Student: The target is a bacterial SDR family oxidoreductase: MKRLENKVMIVTGAGGSIGTAAVKRCAEEGAKLVLNDIREEPLMEAAEACRAAGAEVVTLVSDTRSEEACEEMAAKANEAFGRIDCVWANAGDVWVAEASEQDKDFWTRCLELELTGQWLPVRAALPTMIEQKSGSVLFSSSMTANVGIKHISAYSAAKGGLQALVKTLAVEFGCHKIRFNSLALGSIEGRHIIASNAMRQGISYEDAEAIVSVTKKMRDQIFAVDRMGTPEDIAPIVAYFASDESEWITGTNYFADGGLTHTGMAGLHSLNADKLGQFMNDILD

The starting minibinder is: MLEEVLEKVKEVEKKYGLGGAEELAKDMLMIAIKKNMPKEQSEDILKDARKHLEKVPNPKLKRRVKMGIDVGKAVFEVYFEYKALGLVPKN

Here is the predicted structure of the unmutated complex.
Amino acid sequence: MKRLENKVMIVTGAGGSIGTAAVKRCAEEGAKLVLNDIREEPLMEAAEACRAAGAEVVTLVSDTRSEEACEEMAAKANEAFGRIDCVWANAGDVWVAEASEQDKDFWTRCLELELTGQWLPVRAALPTMIEQKSGSVLFSSSMTANVGIKHISAYSAAKGGLQALVKTLAVEFGCHKIRFNSLALGSIEGRHIIASNAMRQGISYEDAEAIVSVTKKMRDQIFAVDRMGTPEDIAPIVAYFASDESEWITGTNYFADGGLTHTGMAGLHSLNADKLGQFMNDILD
Amino acid sequence: MLEEVLEKVKEVEKKYGLGGAEELAKDMLMIAIKKNMPKEQSEDILKDARKHLEKVPNPKLKRRVKMGIDVGKAVFEVYFEYKALGLVPKN
């Protein structure tokens, strides 16, 4: 099925594990793509995968915290394709520290990327979508805004802000037939999980990768569906929200988390990483 | 059940000359209970963990991970003993 035939999508953070899988799926479904990431090499790899799937792709290596860069992204979409049908604001990073250590600088930088940096691409695209009387906006939020997880205070605040934001935007811009939704993601396999483990434990990426591999089947048990998600589990959801099939859905926070928020074990997913880190740190004395 | 788990965990910690596994053991026990874990699944979890242990490059990390696997084995042993007797709490 080609649900995205002639749809133009702006996607930030397209070079990440989830971003790449989802934009490839959108390419396969007929989308034209404007892809952003701050990292050139992952972005170009994602673009090549989309082109191999038959998509026209424009790339922009830039920081979504730059208002000028986000305005350029919207301008490039208009120059290349003449319209903007979807903005998927997905850029983000790992923000882990004890709450008492998240000083104003840490806090501000986190909110700038995870909240403001998701808003700015959307803001830049709004004039086009208003003129079109059509549009679909998807924010990458997190289930960590909906259950208590240690060591992510600023991150949880930012992701909760996105969940609040879609409500007011849905009411304000519904008259222009523009939809706004957030995707509350659970734990997804990929580079982010390994980087989070490395950061929490103060160990190399290679050692964290080994630990993640050893603990995978036990960690899978905390999900209602008995496994951690993959980027491929998320890809069809992004395509759905970009398509006309979701035209009556706006202002919602959609959970894609394998039921993790309902098992009573969400904290164990994070605690397993923390406890393994404490466990490892005992031998560094 | 928890008391017996913690006693066996202390034995494992002593064997390795390490500590800090109590909270890991509690989490693993809670997961086993909440999932009403079948014995085959626990065996698969341990088998898979041991397979990946061989790929851990850092010797100090490898030893710590090995202790974690043995803690898991101890947790499952106690869990299935109690389950066989009908003594595992529901949920």

Tutor: All structures and binding effects here are computational predictions, with no experimental measurements behind them.

Student: The first trial is L61F+R64W. Binder L61, in helix 4, rests against target D207, I211 and M280. Nearby R64 hydrogen-bonds to target F279's backbone and contacts F279, M280 and I283. What happens?

Tutor: Predicted affinity decreases, so the starting design remains the running best. F61 loses target D207, while W64 meets L276 and F279 without the hydrogen bond. The rings may fit less well than the flexible originals.

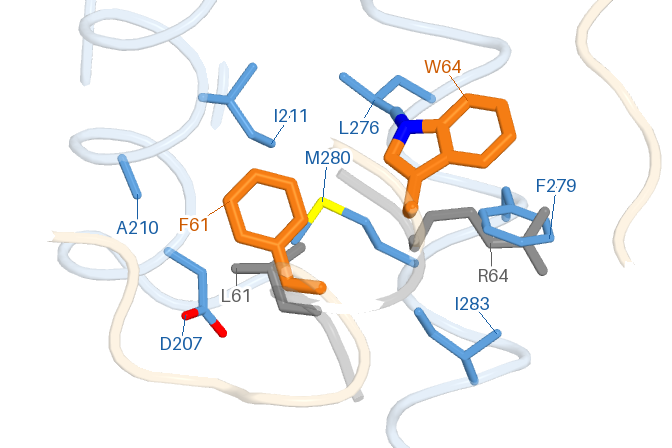
L61F+R64W near target I211, F279 and M280, with old side chains gray, new ones orange and target residues blue. Only one of the repeated predictions is pictured each time, with dashes for its possible hydrogen bonds; some don't hold up in repeat predictions, and the text doesn't count them.

Student: What about M28R+I69V? Binder M28, in helix 2, lies against target M218, and I69 grazes target V214.

Tutor: Predicted binding is essentially unchanged, and neither mutation is kept. Both contacts survive, arginine's long carbon stem perhaps standing in for methionine.

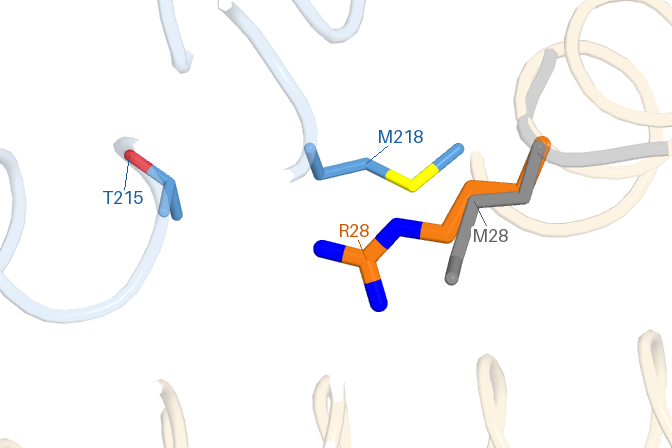
M28R beside target T215 and M218.

Student: In E23A+N58S, binder E23 contacts target K275, and loop residue N58 brushes target D207. How does that fare?

Tutor: Computed binding holds about level, so the running best stays. A23 still reaches target K275, while S58 has no stable contact. Neither original side chain seems essential here.

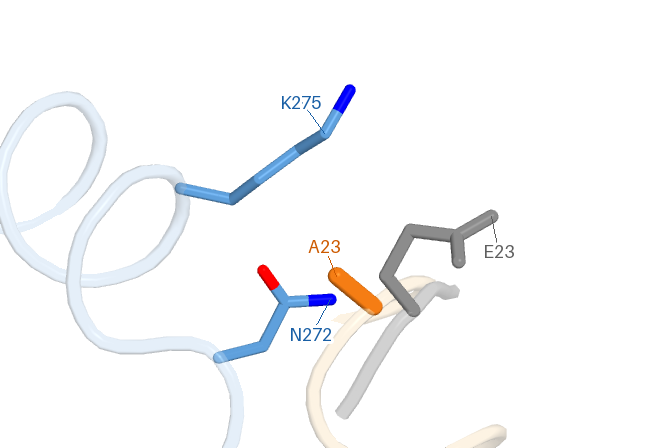
E23A near target N272 and K275.

Student: Next is A49Y+R64E. Binder A49, in helix 3, just reaches target V214, and R64 has its bond to target F279.

Tutor: Predicted binding is much weaker, and the pair is dropped. Y49 meets target T215 and M218, but E64 only skims L276. Charge reversal near acidic target D282 may hurt, as may tyrosine's bulk.

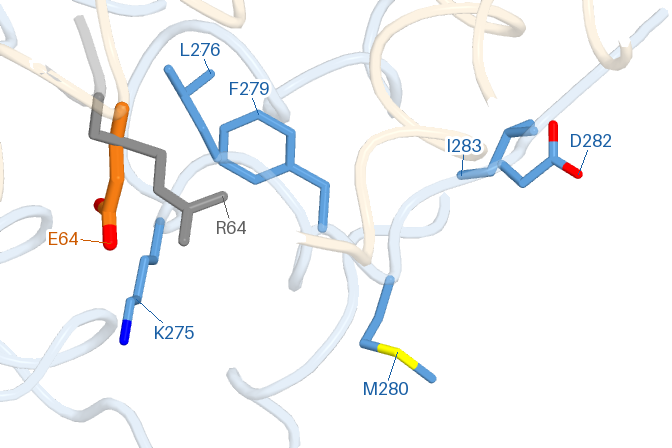
R64E near target L276, F279 and D282.

Student: And L53P+R64F? Binder L53, in helix 3, lightly contacts target V214, while R64 lies along target F279, M280 and I283.

Tutor: This is a poorer predicted binder and is set aside. P53 loses steady contact, and proline may disturb the helix. F64 meets target L276 and F279 without the hydrogen bond. Every R64 replacement loses that bond, though each comes with another mutation.

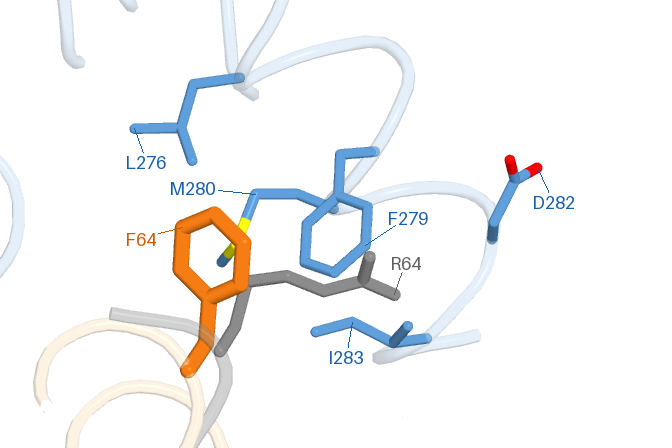
R64F near target L276, F279 and I283.

Student: What does K34H+A49R do? Binder K34, in helix 2, leans on target M265, and A49 sits at the edge of target V214.

Tutor: Computed binding goes down, so neither carries forward. H34 adds a hydrogen bond to target T263's backbone, and R49 presses against V214, while binder M37 loses target Q221. These contacts don't clearly explain the decline.

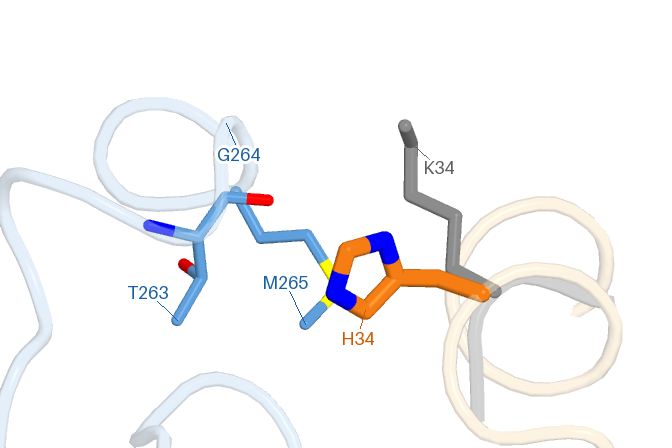
K34H beside target T263, G264 and M265.

Student: Then comes A49G+L61V, shortening binder A49 by target V214 and binder L61 against target D207, I211 and M280.

Tutor: Predicted binding is reduced, and the running best stands. The same contacts remain, so they offer no explanation. Glycine and valine both favor helices less than the residues they replace, which may matter.

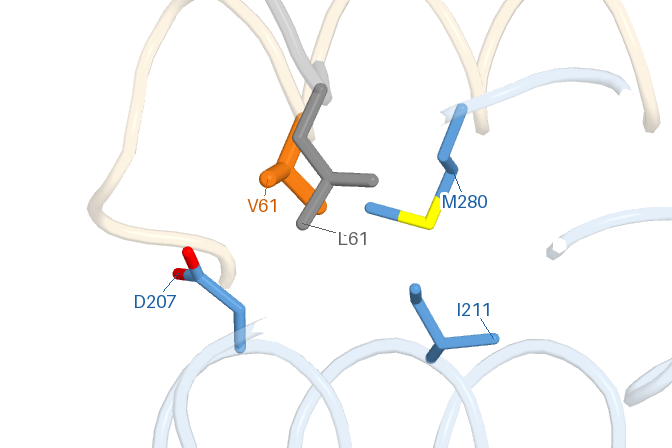
L61V near target D207, I211 and M280.

Student: How about I45V+I69E? Binder I45, in helix 3, nestles against target K217, M218 and Q221, and I69 skims target V214.

Tutor: Predicted affinity decreases sharply, and both are discarded. V45 loses target Q221, and E69 has no lasting contact. Since valine at 69 appears tolerated, a charge in nonpolar surroundings is one suspect, and the shorter side chain at 45 another.

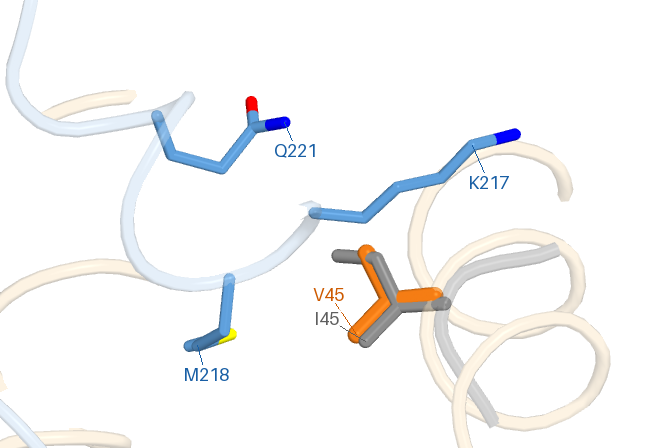
I45V beside target K217, M218 and Q221.

Student: D27E+K34R keeps both charges in helix 2, where binder D27 contacts target L268 and K34 contacts target M265. What follows?

Tutor: Predicted binding barely moves, so the pair isn't adopted. E27 adds target L271 and a hydrogen bond to N272's backbone, and R34 bonds to G264's backbone. Such bonds may merely replace ones to water.

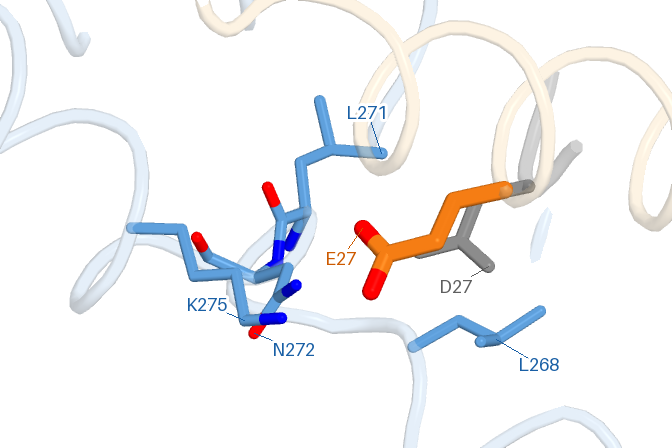
D27E near target L268, L271 and N272.

Student: Now I31N+K35E, also in helix 2. Binder I31 sits among target M218, Q221, I222, M265 and L268. Binder K35 forms a salt bridge with target D226 and hydrogen-bonds to the backbones of Q221 and F223.

Tutor: Computed binding goes down steeply, and the pair is rejected. The variant cannot be placed reliably, so its contacts are unknown. A polar residue in an oily pocket and an acid facing target D226 could each be responsible.

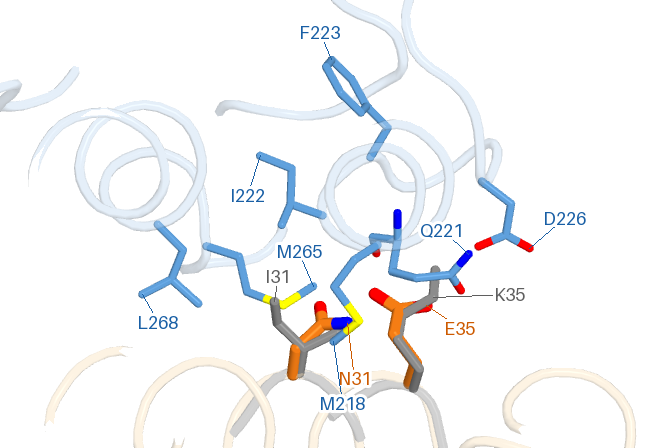
I31N+K35E laid onto the earlier design's pose, near target M218, I222, D226 and M265.

Student: What about L18M+D27M? Binder L18 is a loop residue without steady target contact, and D27 rests on target L268.

Tutor: Predicted affinity is about the same, and nothing is kept. M18 stays off the interface, while M27 meets target N272. Position 27 apparently doesn't require a charge.

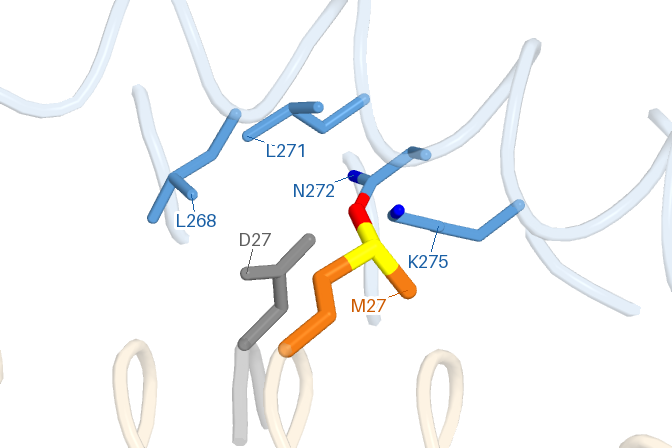
D27M near target L268 and N272.

Student: In P57L+N91Q, binder loop residue P57 contacts target E206, while N91, at the chain's end, has no regular partner. What is the result?

Tutor: Predicted affinity increases, making this the running best. The backbones of binder L57 and N58 now hydrogen-bond to target D207, and binder A49 and V65 settle against target V214 and I211. Q91 still has no partner. Proline lacks a backbone NH, so replacing it plausibly enables this arrangement, though the mutations aren't separated.

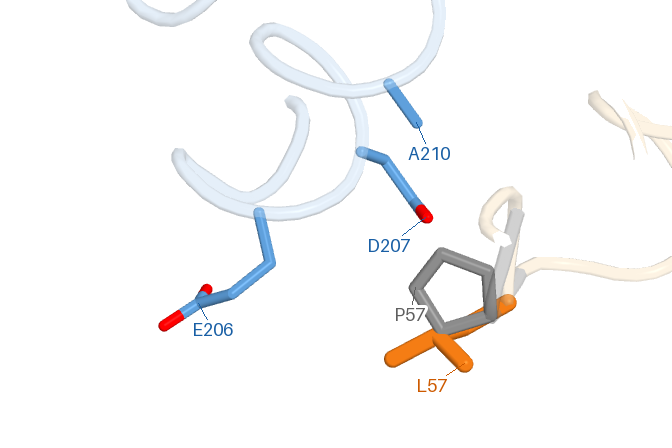
P57L near target E206, D207 and A210.

Student: On that design, what does K34H+L57I do? Binder K34 contacts target M265, and L57's backbone bonds to target D207.

Tutor: Predicted binding is weaker, so the running best is retained. Both interactions persist, but binder D27 trades hydrogen bonds with target S270 for a salt bridge with K275, and binder M30 loses target L268. Both K34H variants fare poorly, casting suspicion on histidine without isolating it.

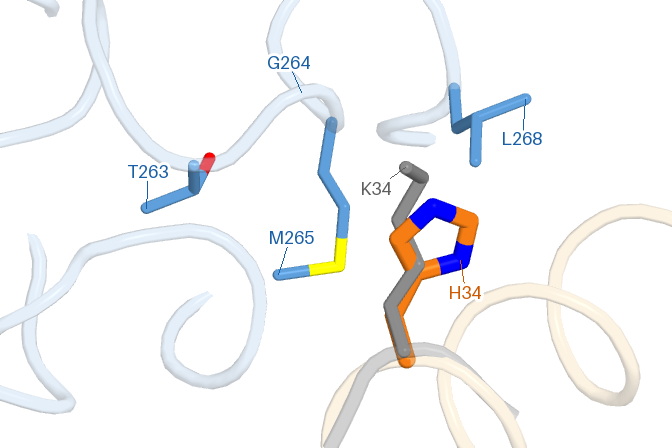
K34H near target M265 and L268.

Student: Next is I31A+F76M. Binder I31 fills the pocket around target I222, and F76, in helix 4, rests on target M218.

Tutor: The variant is a poorer predicted binder and isn't kept. A31 only grazes target M265, L268 and L271, and M76 loses M218. Reduced nonpolar packing is the likely cost.

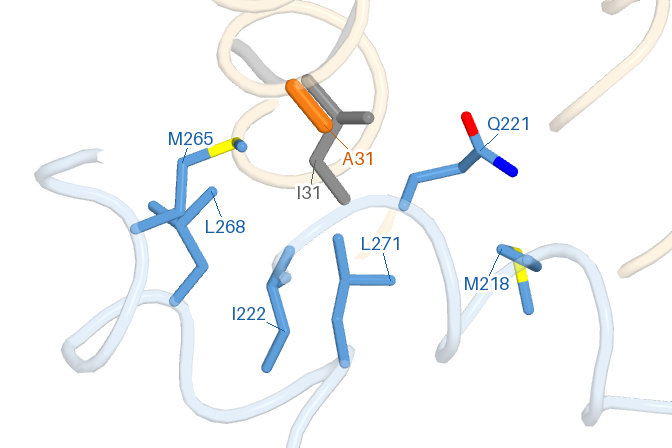
I31A near target M218, I222, M265 and L268.

Student: And D27E+N58F? Binder D27 now contacts target L268 and hydrogen-bonds to S270, while N58's backbone bonds to target D207.

Tutor: Predicted binding is greatly reduced, with no trustworthy placement, so both are dropped. D27E appears tolerated earlier, as does serine at 58, which suggests the bulky phenylalanine disrupts the loop. Those trials precede P57L, however, so this is uncertain.

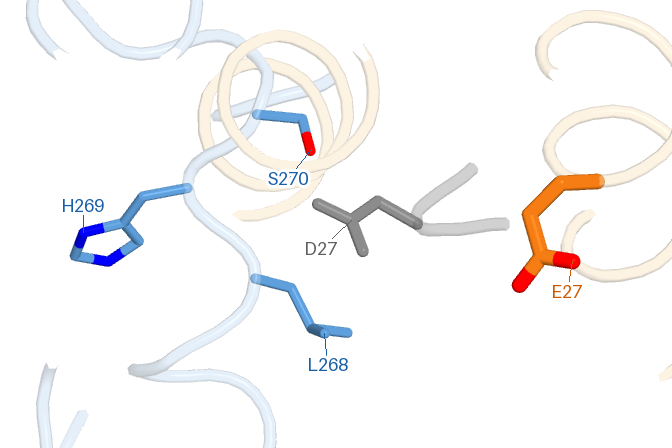
D27E laid onto the earlier design's pose, near target L268, H269 and S270.

Student: What about Q41V+H52N, both in helix 3? Binder Q41 hydrogen-bonds to target Q221, and H52 lies against target S213 and V214.

Tutor: Computed binding goes up, and this becomes the running best. V41 only brushes target Q221, N52 keeps both contacts, and binder K35 regains a bond to Q221's backbone that is absent after P57L+N91Q. Smaller side chains may let the helix seat better, but the contacts don't single out either mutation.

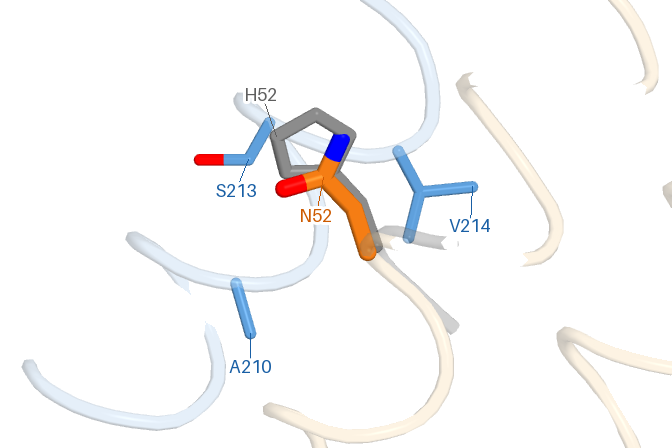
H52N near target A210, S213 and V214.

Student: Then M30E+V56I. Binder M30, in helix 2, contacts target L268, and loop residue V56 contacts target A210.

Tutor: Predicted binding is effectively unchanged, so neither is adopted. E30 still meets target L268, while I56 lightly touches D207, A210, I211 and V214. Both positions seem to allow some variation.

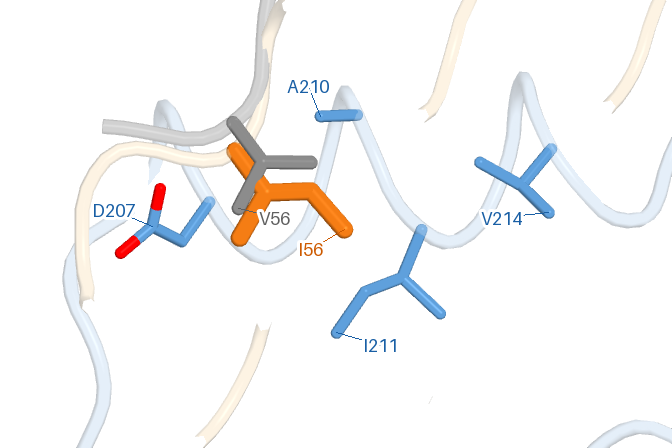
V56I near target D207, A210, I211 and V214.

Student: Which design is best overall?

Tutor: The one carrying Q41V+H52N+P57L+N91Q, a far better predicted binder than the start, with a confidently modelled interface: MLEEVLEKVKEVEKKYGLGGAEELAKDMLMIAIKKNMPKEVSEDILKDARKNLEKVLNPKLKRRVKMGIDVGKAVFEVYFEYKALGLVPKQ

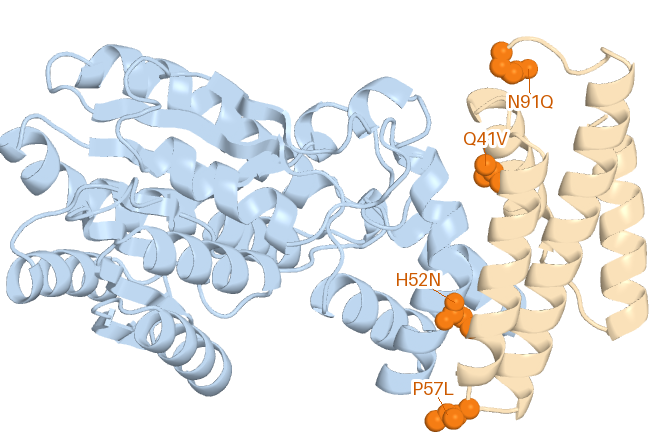
The final complex, target pale blue and binder pale orange, with side chains that differ from the start as orange spheres.

Student: So what does this target want from a binder?

Tutor: The predictions favor a nonpolar core: binder I31 in the pocket formed by target M218, I222, M265 and L268, binder I45 and F76 against target M218, and binder L61 and V65 against target I211. Around it, they favor complementary charges, with binder K35 at target D226 and binder D44 at target K217. They also favor binder R64, which in the final design bonds to the backbones of target I283 and L284, and a 57–58 loop whose backbone can bond to target D207. The preferred design has alanine at 49 and compact residues at 41 and 52, while binder positions 23, 27, 28 and 30 appear permissive.

Because mutations come in pairs, individual blame is tentative, but the predictions argue against shrinking binder 31, 45 or 61, acids at 35, 64 or 69, histidine at 34, proline at 53 or 57, and large rings at 49, 58, 61 or 64.